The starting design is a nanobody directed against a lipoprotein from Enterobacterales. Residues are numbered sequentially along each chain, not by an antibody scheme.

Target sequence: MKTLNFLSRAAVIGSAFGLLCGCDNRPDRTLSPREEAKWVTVTFRVPEGITLKPAELLYRSEQCKSVRYNSSNEPHNIPGYNDVEQPFSSQDGSDSRRLRVAVDGGGSCHWQLNSLMVSFRIAGDNPLVKGKEVIDTSYIFDFGDYGLSDGYGTGRAKAFGGEQLALKTDFFPMVVHHIDNKLDLSLFGGDTGREQWRRRYKIVNAKRIDIEPQIHLTKVVELVPPAIRPGNLTATYPDGSSEEIPYIYPDYNKLLSMK

Starting nanobody: EVQLVESGGGLVQPGGSLTLSCAASGFDVSYATMAWYRQAPGKKRELVAGIAFYSNIRYMDSVKGRFTISRDNAKNSVYLQMNSLRAEDTAVYYCARSNYVDLDDESKYDSWGQGTLVTVSS

Folding the sequences together gives this model.
């Protein structure tokens, strides 16, 4: 990785920078994985019509803490917070993208990978996009206890103890109508709290994560607000059937039956 | 996990203004019902303002015309602009998230911030 080569030099620069900027306000964010560091390899097979974004990595440090304030405006310490963006590498002519992520991030703060988020969206040249705000869809992989937040744990993540995790989640375009006539477009892959639609995992031992999302671009579900408010949404499915729902999510099992 | 982090609270004189911010992570605010609740000492927690998944907005009667809720999808954040503040607005303000379209049912909000204190006094 280009970043790792620069980290050897950045560590020297970071030390000098810390003296100038009062290091007590800001931890040294430099990553410098040691030779024995654990790594995870992520591959993403990019389906036709999909854009893959750079991965978002969250590192934490017990040595370099951050200050937070409770509801009574009282300070307390939490493990340090260091977010990093890392692009996937492409291969010649291939739809596969590859990322190598240090689990042991090293550096003076001993950064440890806490979470990895892989985001994608419908590509901007798809006719479905016209007139709509496109929303990202993500997979989330937690390695530490804080998830993407300063909370106690990963909550709804499914624990995975194997060495290779392979994911083929089914996604359906979902169009949401707003009362101000704006439209949103996302890829719906189920409620993240339900076990069978999982896009969030707690990683124990994985060395590889292989993602191949199954995108059903012709199977659109639409959510329309009620004419008289307040009230339920109307969900209209790819087969033309409709239902009123009190939730923000349509019935994923019904969509799966239509793929 | 879902995280909601409020900021922007503080001490302000009557008639003053504050902007509260709620930074969200672990979900997309454009795909959620979001609300601000407040709790004054010795009182029940009450809805201040909410913005539904499909952008319908609701305010409690006592804040209409003074407070404005908004969300910024690019920053994954929700805001509460509070103008013409009064002593009775003193409370801890909480950001909350729901998977339901209903704004008024507190039991439907499954994620809450730690809160930010707003004090209105001379």
């Amino acid at each position: 990785m280009k970043t790792l080569n620069f980290l050897s030099r950045a560590a020297v620069i970071g030390s000098a920078f810390g003296l100038l900027c009062g290091c007590d306000n800001r931890p040294d964010r430099t990553l410098s994985p040691r030779e024995e560091a654990k790594w995870v390899t992520v591959t993403f097979r990019v389906p036709e019509g999909i854009t893959l974004k750079p991965a978002e990595l969250l590192y934490r440090s017990e040595q370099c803490k951050s200050v937070r304030y409770n509801s009574s405006n009282e300070p307390h310490n939490i493990p340090g917070y260091n977010d990093v963006e890392q692009p996937f590498s492409s291969q010649d002519g291939s739809d596969s993208r590859r990322l190598r992520v240090a689990v042991d991030g090293g550096g003076s703060c001993h950064w440890q990978l806490n979470s990895l988020m892989v985001s994608f969206r419908i590509a901007g040249d798809n006719p479905l996009v016209k007139g709509k705000e496109v929303i990202d869809t993500s997979y989330i992989f937690d390695f530490g206890d804080y998830g993407l937040s300063d909370g106690y744990g990963t909550g709804r993540a499914k624990a995975f103890g194997g060495e290779q995790l392979a994911l083929k989640t089914d996604f359906f375009p979902m169009v949401v109508h707003h009362i101000d006539n704006k439209l949103d477009l996302s890829l719906f892959g189920g409620d993240t709290g339900r076990e069978q639609w999982r896009r969030r995992y707690k990683i124990v031992n994985a060395k590889r994560i292989d993602i191949e999302p199954q995108i059903h671009l012709t199977k659109v579900v639409e959510l329309v607000p009620p004419a008289i408010r307040p009230g339920n949404l109307t969900a209209t499915y790819p087969d033309g059937s409709s239902e009123e729902i009190p939730y923000i999510y349509p019935d994923y099992n019904k969509l799966l039956s239509m793929k | 996990e879902v995280q909601l982090v409020e900021s922007g609270g503080g001490l302000v004189q009557p008639g003053g203004s504050l902007t509260l911010s709620c930074a969200a992570s672990g979900f997309d605010v454009s795909y959620a019902t979001m609300a601000w609740y407040r709790q004054a000492p010795g009182k029940k927690r009450e809805l201040v303002a909410g913005i539904a998944f499909y952008s319908n907005i609701r305010y409690m009667d006592s804040v209409k015309g003074r407070f404005t809720i908004s969300r910024d999808n690019a920053k994954n954040s929700v805001y509460l602009q509070m103008n013409s503040l009064r002593a009775e607005d003193t409370a801890v303000y909480y950001c909350a998230r729901s998977n339901y379209v209903d704004l008024d049912d507190e039991s439907k909000y499954d994620s809450w911030g730690q809160g930010t204190l707003v004090t209105v006094s001379s």

All three binding loops meet the target. In CDR1, Tyr31 lies against the target's Ile135 and Ser186. In CDR2, Phe53 sits in a hydrophobic patch, while Tyr54, Ser55 and Asn56 gather around the target's His178 and Ile179. In CDR3, Asn99 and Val101 form backbone hydrogen bonds with the target's Ile248 and Pro246, respectively. All structures and outcomes here are computed, and none has been checked by experiment. Each candidate is compared with the working design, the best so far, which is initially the starting nanobody.

The first candidate has glycine in place of Tyr100, whose ring rests on the target's Pro246 and Tyr247. The mutation is expected to reduce affinity. No reliable placement emerges for this nanobody, perhaps because glycine both removes the ring and loosens CDR3.

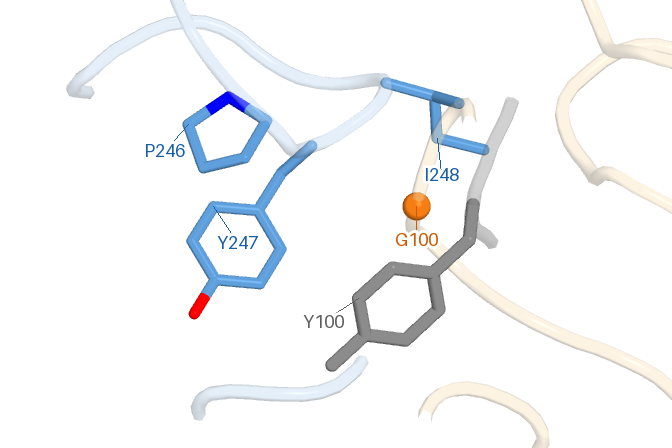
Glycine in place of Tyr100 near Pro246 and Tyr247, with the old side chain in gray, the new residue in orange and target residues in blue. Each close-up shows one of several predicted models, with close polar atoms joined by dashes; only those that persist from model to model count as bonds in the text.

Next comes valine in place of Tyr31, which touches the target's Ile135 and hydrogen-bonds to its Ser186. The result is a predicted loss, with an uncertain binding pose. Valine is short and cannot form that hydrogen bond, and either feature could be responsible.

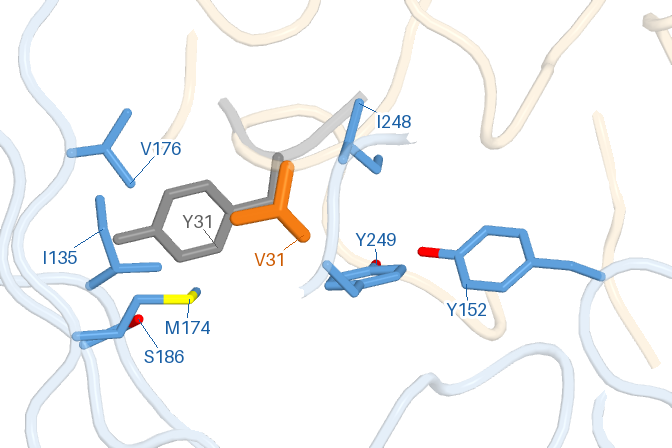
Valine in place of Tyr31, near the target's Ile135, Met174 and Ser186.

In CDR2, a candidate carries aspartate in place of Ser55, a hydrogen-bond partner of the target's His178. This is predicted to be damaging. The complex cannot be modelled with confidence, so it is only an inference that a carboxylate fits less well than a small, neutral hydroxyl.

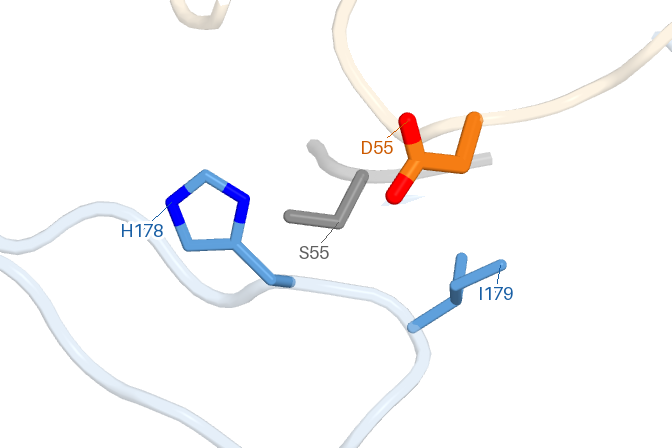
Aspartate in place of Ser55, beside the target's His178 and Ile179.

Valine in place of Asn99 alters a CDR3 residue that lies against the target's Ile248 and pairs with its backbone. Predicted affinity is essentially unchanged, and Asn99 stays. Valine keeps both interactions and also reaches the target's Tyr249. A backbone hydrogen bond needs no particular side chain, which may explain the tolerance.

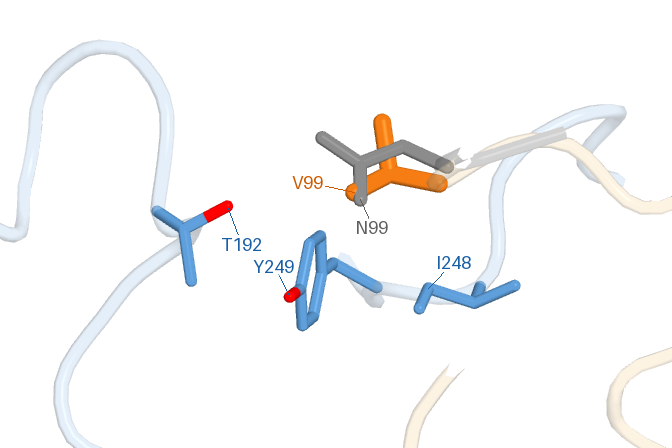
Valine in place of Asn99, near the target's Ile248 and Tyr249.

Another candidate puts tyrosine in place of Ser55, again changing the partner of the target's His178. A loss of affinity is predicted, and the nanobody finds no convincing pose. With both a charged and a bulky replacement faring poorly, the site probably prefers a small, neutral side chain.

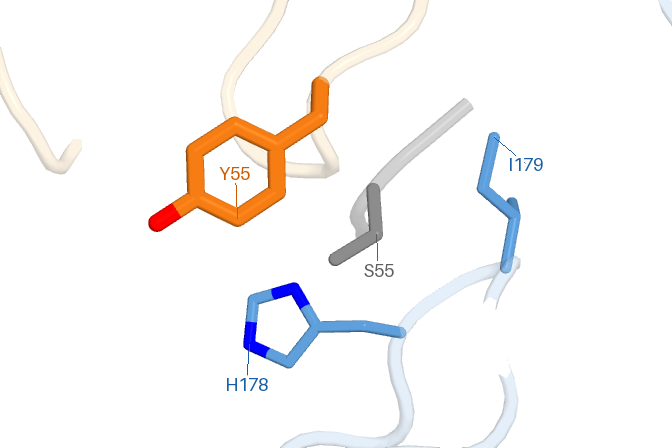
Tyrosine in place of Ser55, beside the target's His178 and Ile179.

Arginine in place of Ser30 lengthens a CDR1 residue that only grazes the target's Ile135. It is expected to enhance affinity and enters the working design. Arginine packs against Ile135, and the nanobody's Tyr54 gains contact with the target's Arg229. The longer side chain plausibly covers surface beyond serine's reach.

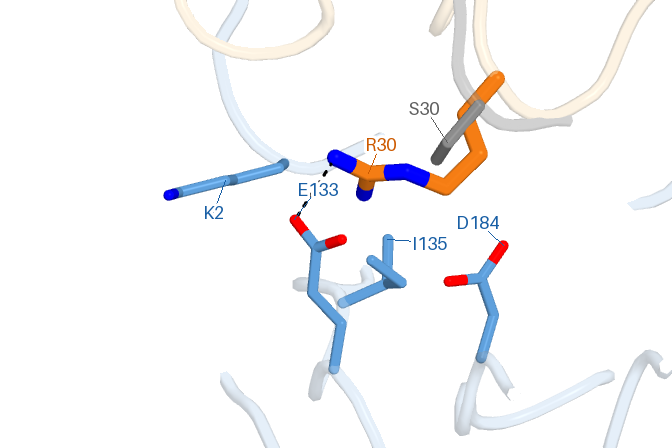
Arginine in place of Ser30, near the target's Glu133, Ile135 and Asp184.

The next mutation is tryptophan in place of Tyr54. This CDR2 tyrosine shares a backbone hydrogen bond with the target's Ile179 and nestles among Ile179, Pro225, Pro226, Arg229 and Leu233. The predicted loss is large, and no dependable pose remains. A site with so many neighbors may lack room for a double ring.

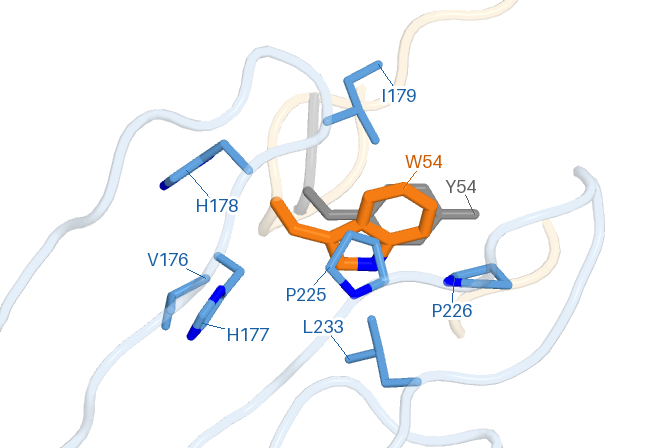
Tryptophan in place of Tyr54, among the target's Ile179, Pro225, Pro226 and Leu233.

Leucine in place of Tyr100 offers a branched hydrocarbon where the ring meets the target's Pro246 and Tyr247. This is predicted to be severely damaging, and the nanobody's placement becomes uncertain. Hydrophobicity alone seems insufficient, as flat aromatic rings are particularly suited to lying against proline and other aromatics.

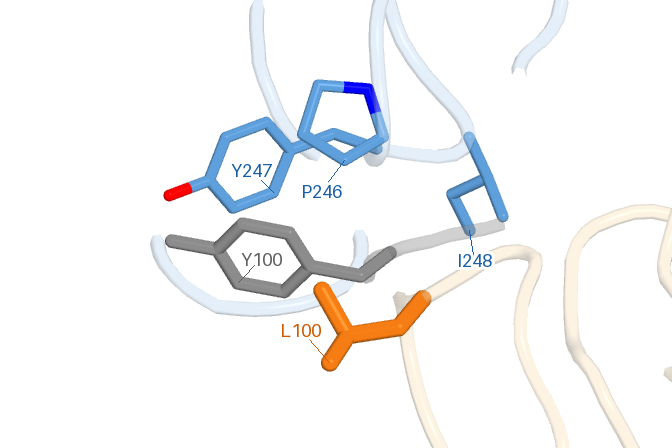
Leucine in place of Tyr100, near the target's Pro246 and Tyr247.

Glycine in place of Tyr100 returns, now alongside Arg30, removing the same ring from the target's Pro246 and Tyr247. Affinity is again expected to fall. The nanobody shifts, and glycine scarcely brushes target residues Pro246 through Ile248, supporting the idea that the ring helps seat CDR3.

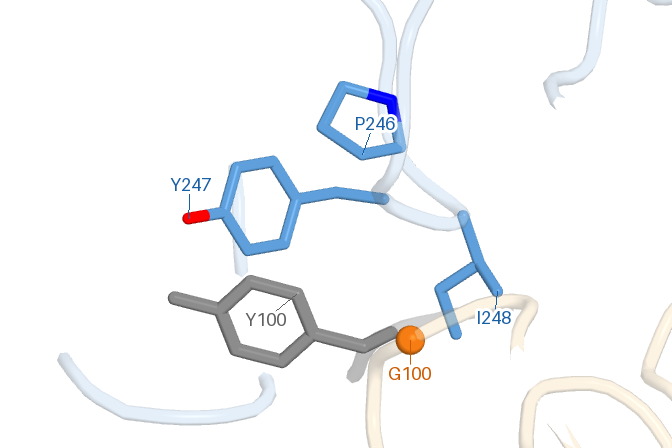
Glycine in place of Tyr100, near the target's Pro246, Tyr247 and Ile248.

Aspartate in place of Asn56 changes a CDR2 residue that rests against the target's Ile179 and Arg229. The outcome is a predicted gain, so Asp56 joins Arg30 in the working design. The pose shifts, and aspartate keeps both contacts while forming a salt bridge with Arg229. The likely benefit is a complementary charge with almost no change in size.

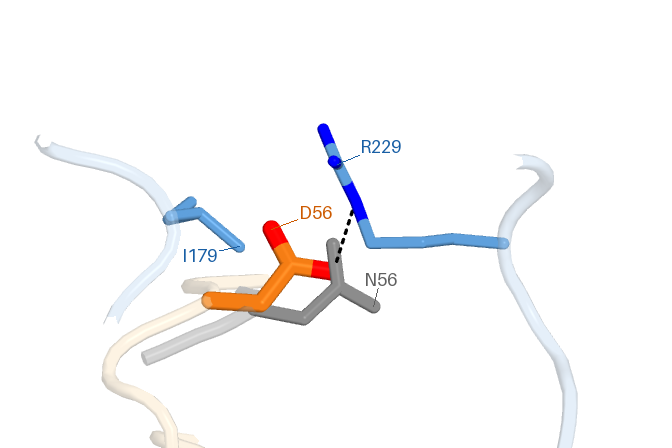
Aspartate in place of Asn56, beside the target's Ile179 and Arg229.

Back in CDR1, a candidate has leucine in place of Tyr31, which now touches the target's Ile135 and Tyr249 and hydrogen-bonds to Ser186. It is predicted to be strongly advantageous and is carried forward. Leucine retains only the Ile135 contact, but the nanobody's Asp28 now meets Ile135 too, and Arg30 packs against the target's Glu133. The Ser186 bond therefore appears dispensable. Leucine may let the loop settle closer while supplying reach that valine lacks, although valine was assessed in an earlier working design.

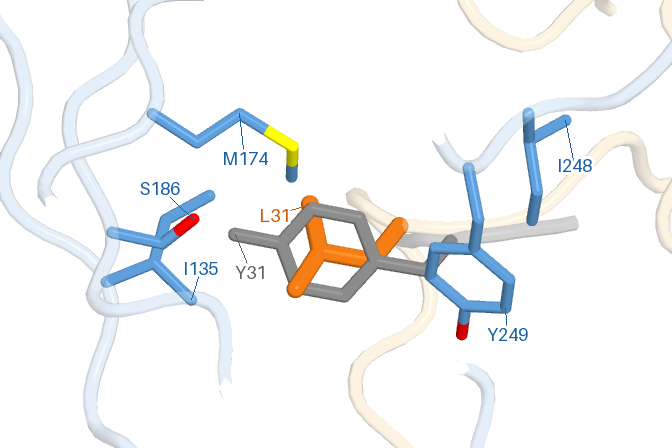
Leucine in place of Tyr31, near the target's Ile135, Ser186 and Tyr249.

Aspartate in place of Phe53 changes the CDR2 residue surrounded by the target's Val176, Leu223, Leu233 and Ile248. Affinity is expected to drop sharply, and no trustworthy complex emerges. The mutation probably both sacrifices the ring's packing and puts a charge among hydrocarbons that cannot stabilize it.

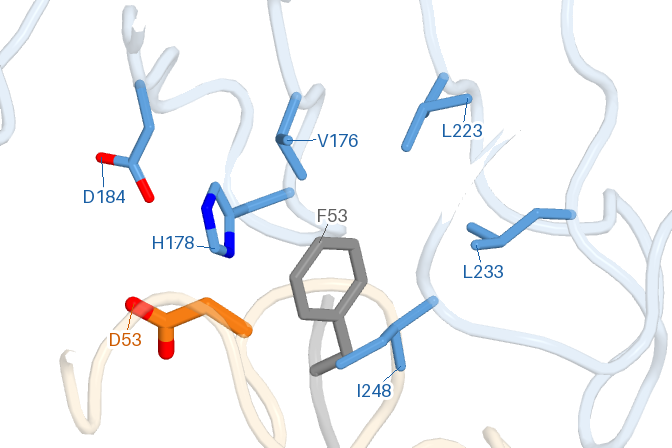
Aspartate in place of Phe53, overlaid on the working design's pose among the target's Val176, Leu223, Leu233 and Ile248.

Glycine in place of Ala32 trims a CDR1 residue in faint contact with the target's Ile248. The predicted effect is neutral, so alanine remains. Glycine is equally peripheral. Elsewhere, the nanobody's Tyr54 gains a hydrogen bond to the backbone of the target's Gly231 and its Val92 meets the target's Ser71, while Tyr100 loses the target's Pro246. These changes may offset one another.

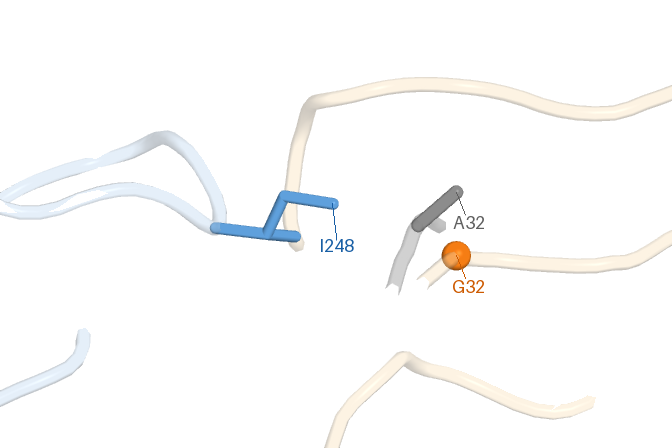
Glycine in place of Ala32, near the target's Ile248.

Isoleucine in place of Leu31 moves the branch point of a side chain lying on the target's Ile135. It is predicted to be tolerated without benefit, and leucine stays. Isoleucine keeps that contact and adds the target's Tyr249, suggesting that either aliphatic shape serves at this size.

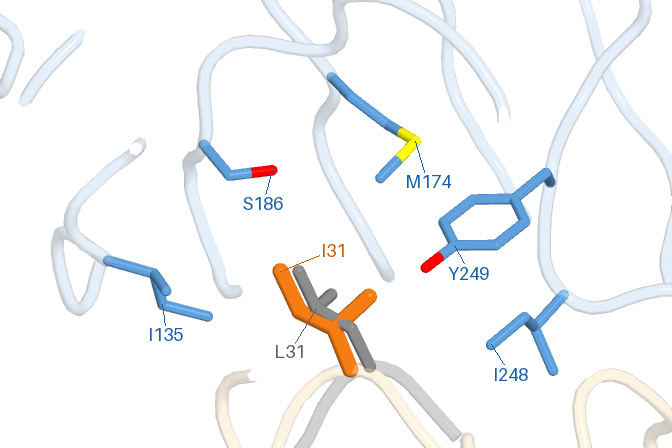
Isoleucine in place of Leu31, near the target's Ile135 and Tyr249.

Leucine in place of Asn99 revisits the backbone partner of the target's Ile248. Expected affinity holds steady, and the working design keeps asparagine. Like valine, leucine preserves the hydrogen bond and packing while adding the target's Tyr249, so an extra contact need not bring a predicted gain.

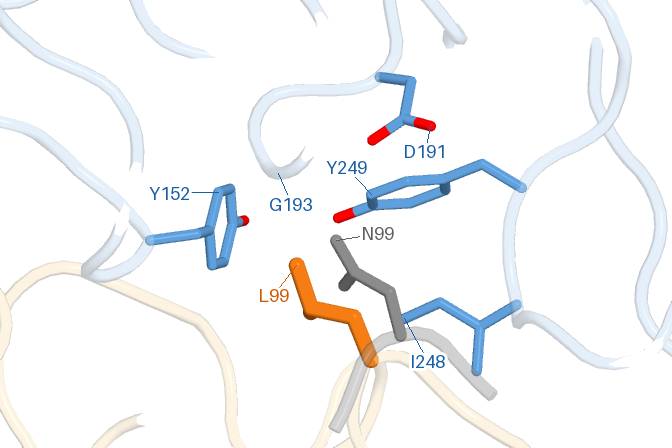
Leucine in place of Asn99, near the target's Ile248 and Tyr249.

Phenylalanine in place of Arg30 replaces a side chain that now lies along the target's Ile135 and forms a salt bridge with its Glu133. A large predicted loss follows. The ring only skims the target's Ile135 and Asp184, and the salt bridge is gone. Arginine's value thus seems to lie in its charge and flexible reach more than its bulk.

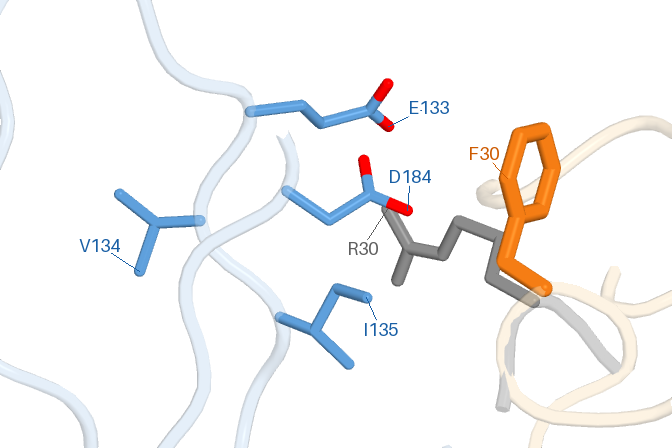
Phenylalanine in place of Arg30, near the target's Glu133, Ile135 and Asp184.

The best design of the series carries arginine in place of Ser30, leucine in place of Tyr31 and aspartate in place of Asn56. Its interface is confidently modelled, and it is predicted to bind far better than the start.

Final nanobody: EVQLVESGGGLVQPGGSLTLSCAASGFDVRLATMAWYRQAPGKKRELVAGIAFYSDIRYMDSVKGRFTISRDNAKNSVYLQMNSLRAEDTAVYYCARSNYVDLDDESKYDSWGQGTLVTVSS

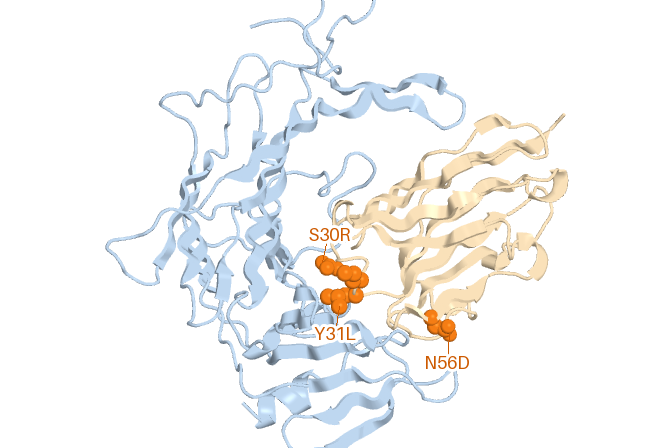
The final complex, with the target in pale blue, the nanobody in pale orange and the side chains of Arg30, Leu31 and Asp56 as orange spheres.

Against this target, the predictions favor a binder built around three aromatic residues: Phe53 in the target's hydrophobic patch, Tyr54 between the target's Ile179 and its Pro225 loop, and Tyr100 on the target's Pro246 and Tyr247. Backbone hydrogen bonds from binder positions 54, 99 and 101 accompany them, with position 99 accepting asparagine, valine or leucine. Around this core, the predictions favor complementary charges, with Arg30 facing the target's Glu133 and Asp56 facing its Arg229. They also favor leucine or isoleucine at position 31 against the target's Ile135, and a small serine at 55 beside its His178. They disfavor aspartate at 53, tryptophan at 54, aspartate or tyrosine at 55, valine at 31, phenylalanine at 30 and loss of the ring at 100.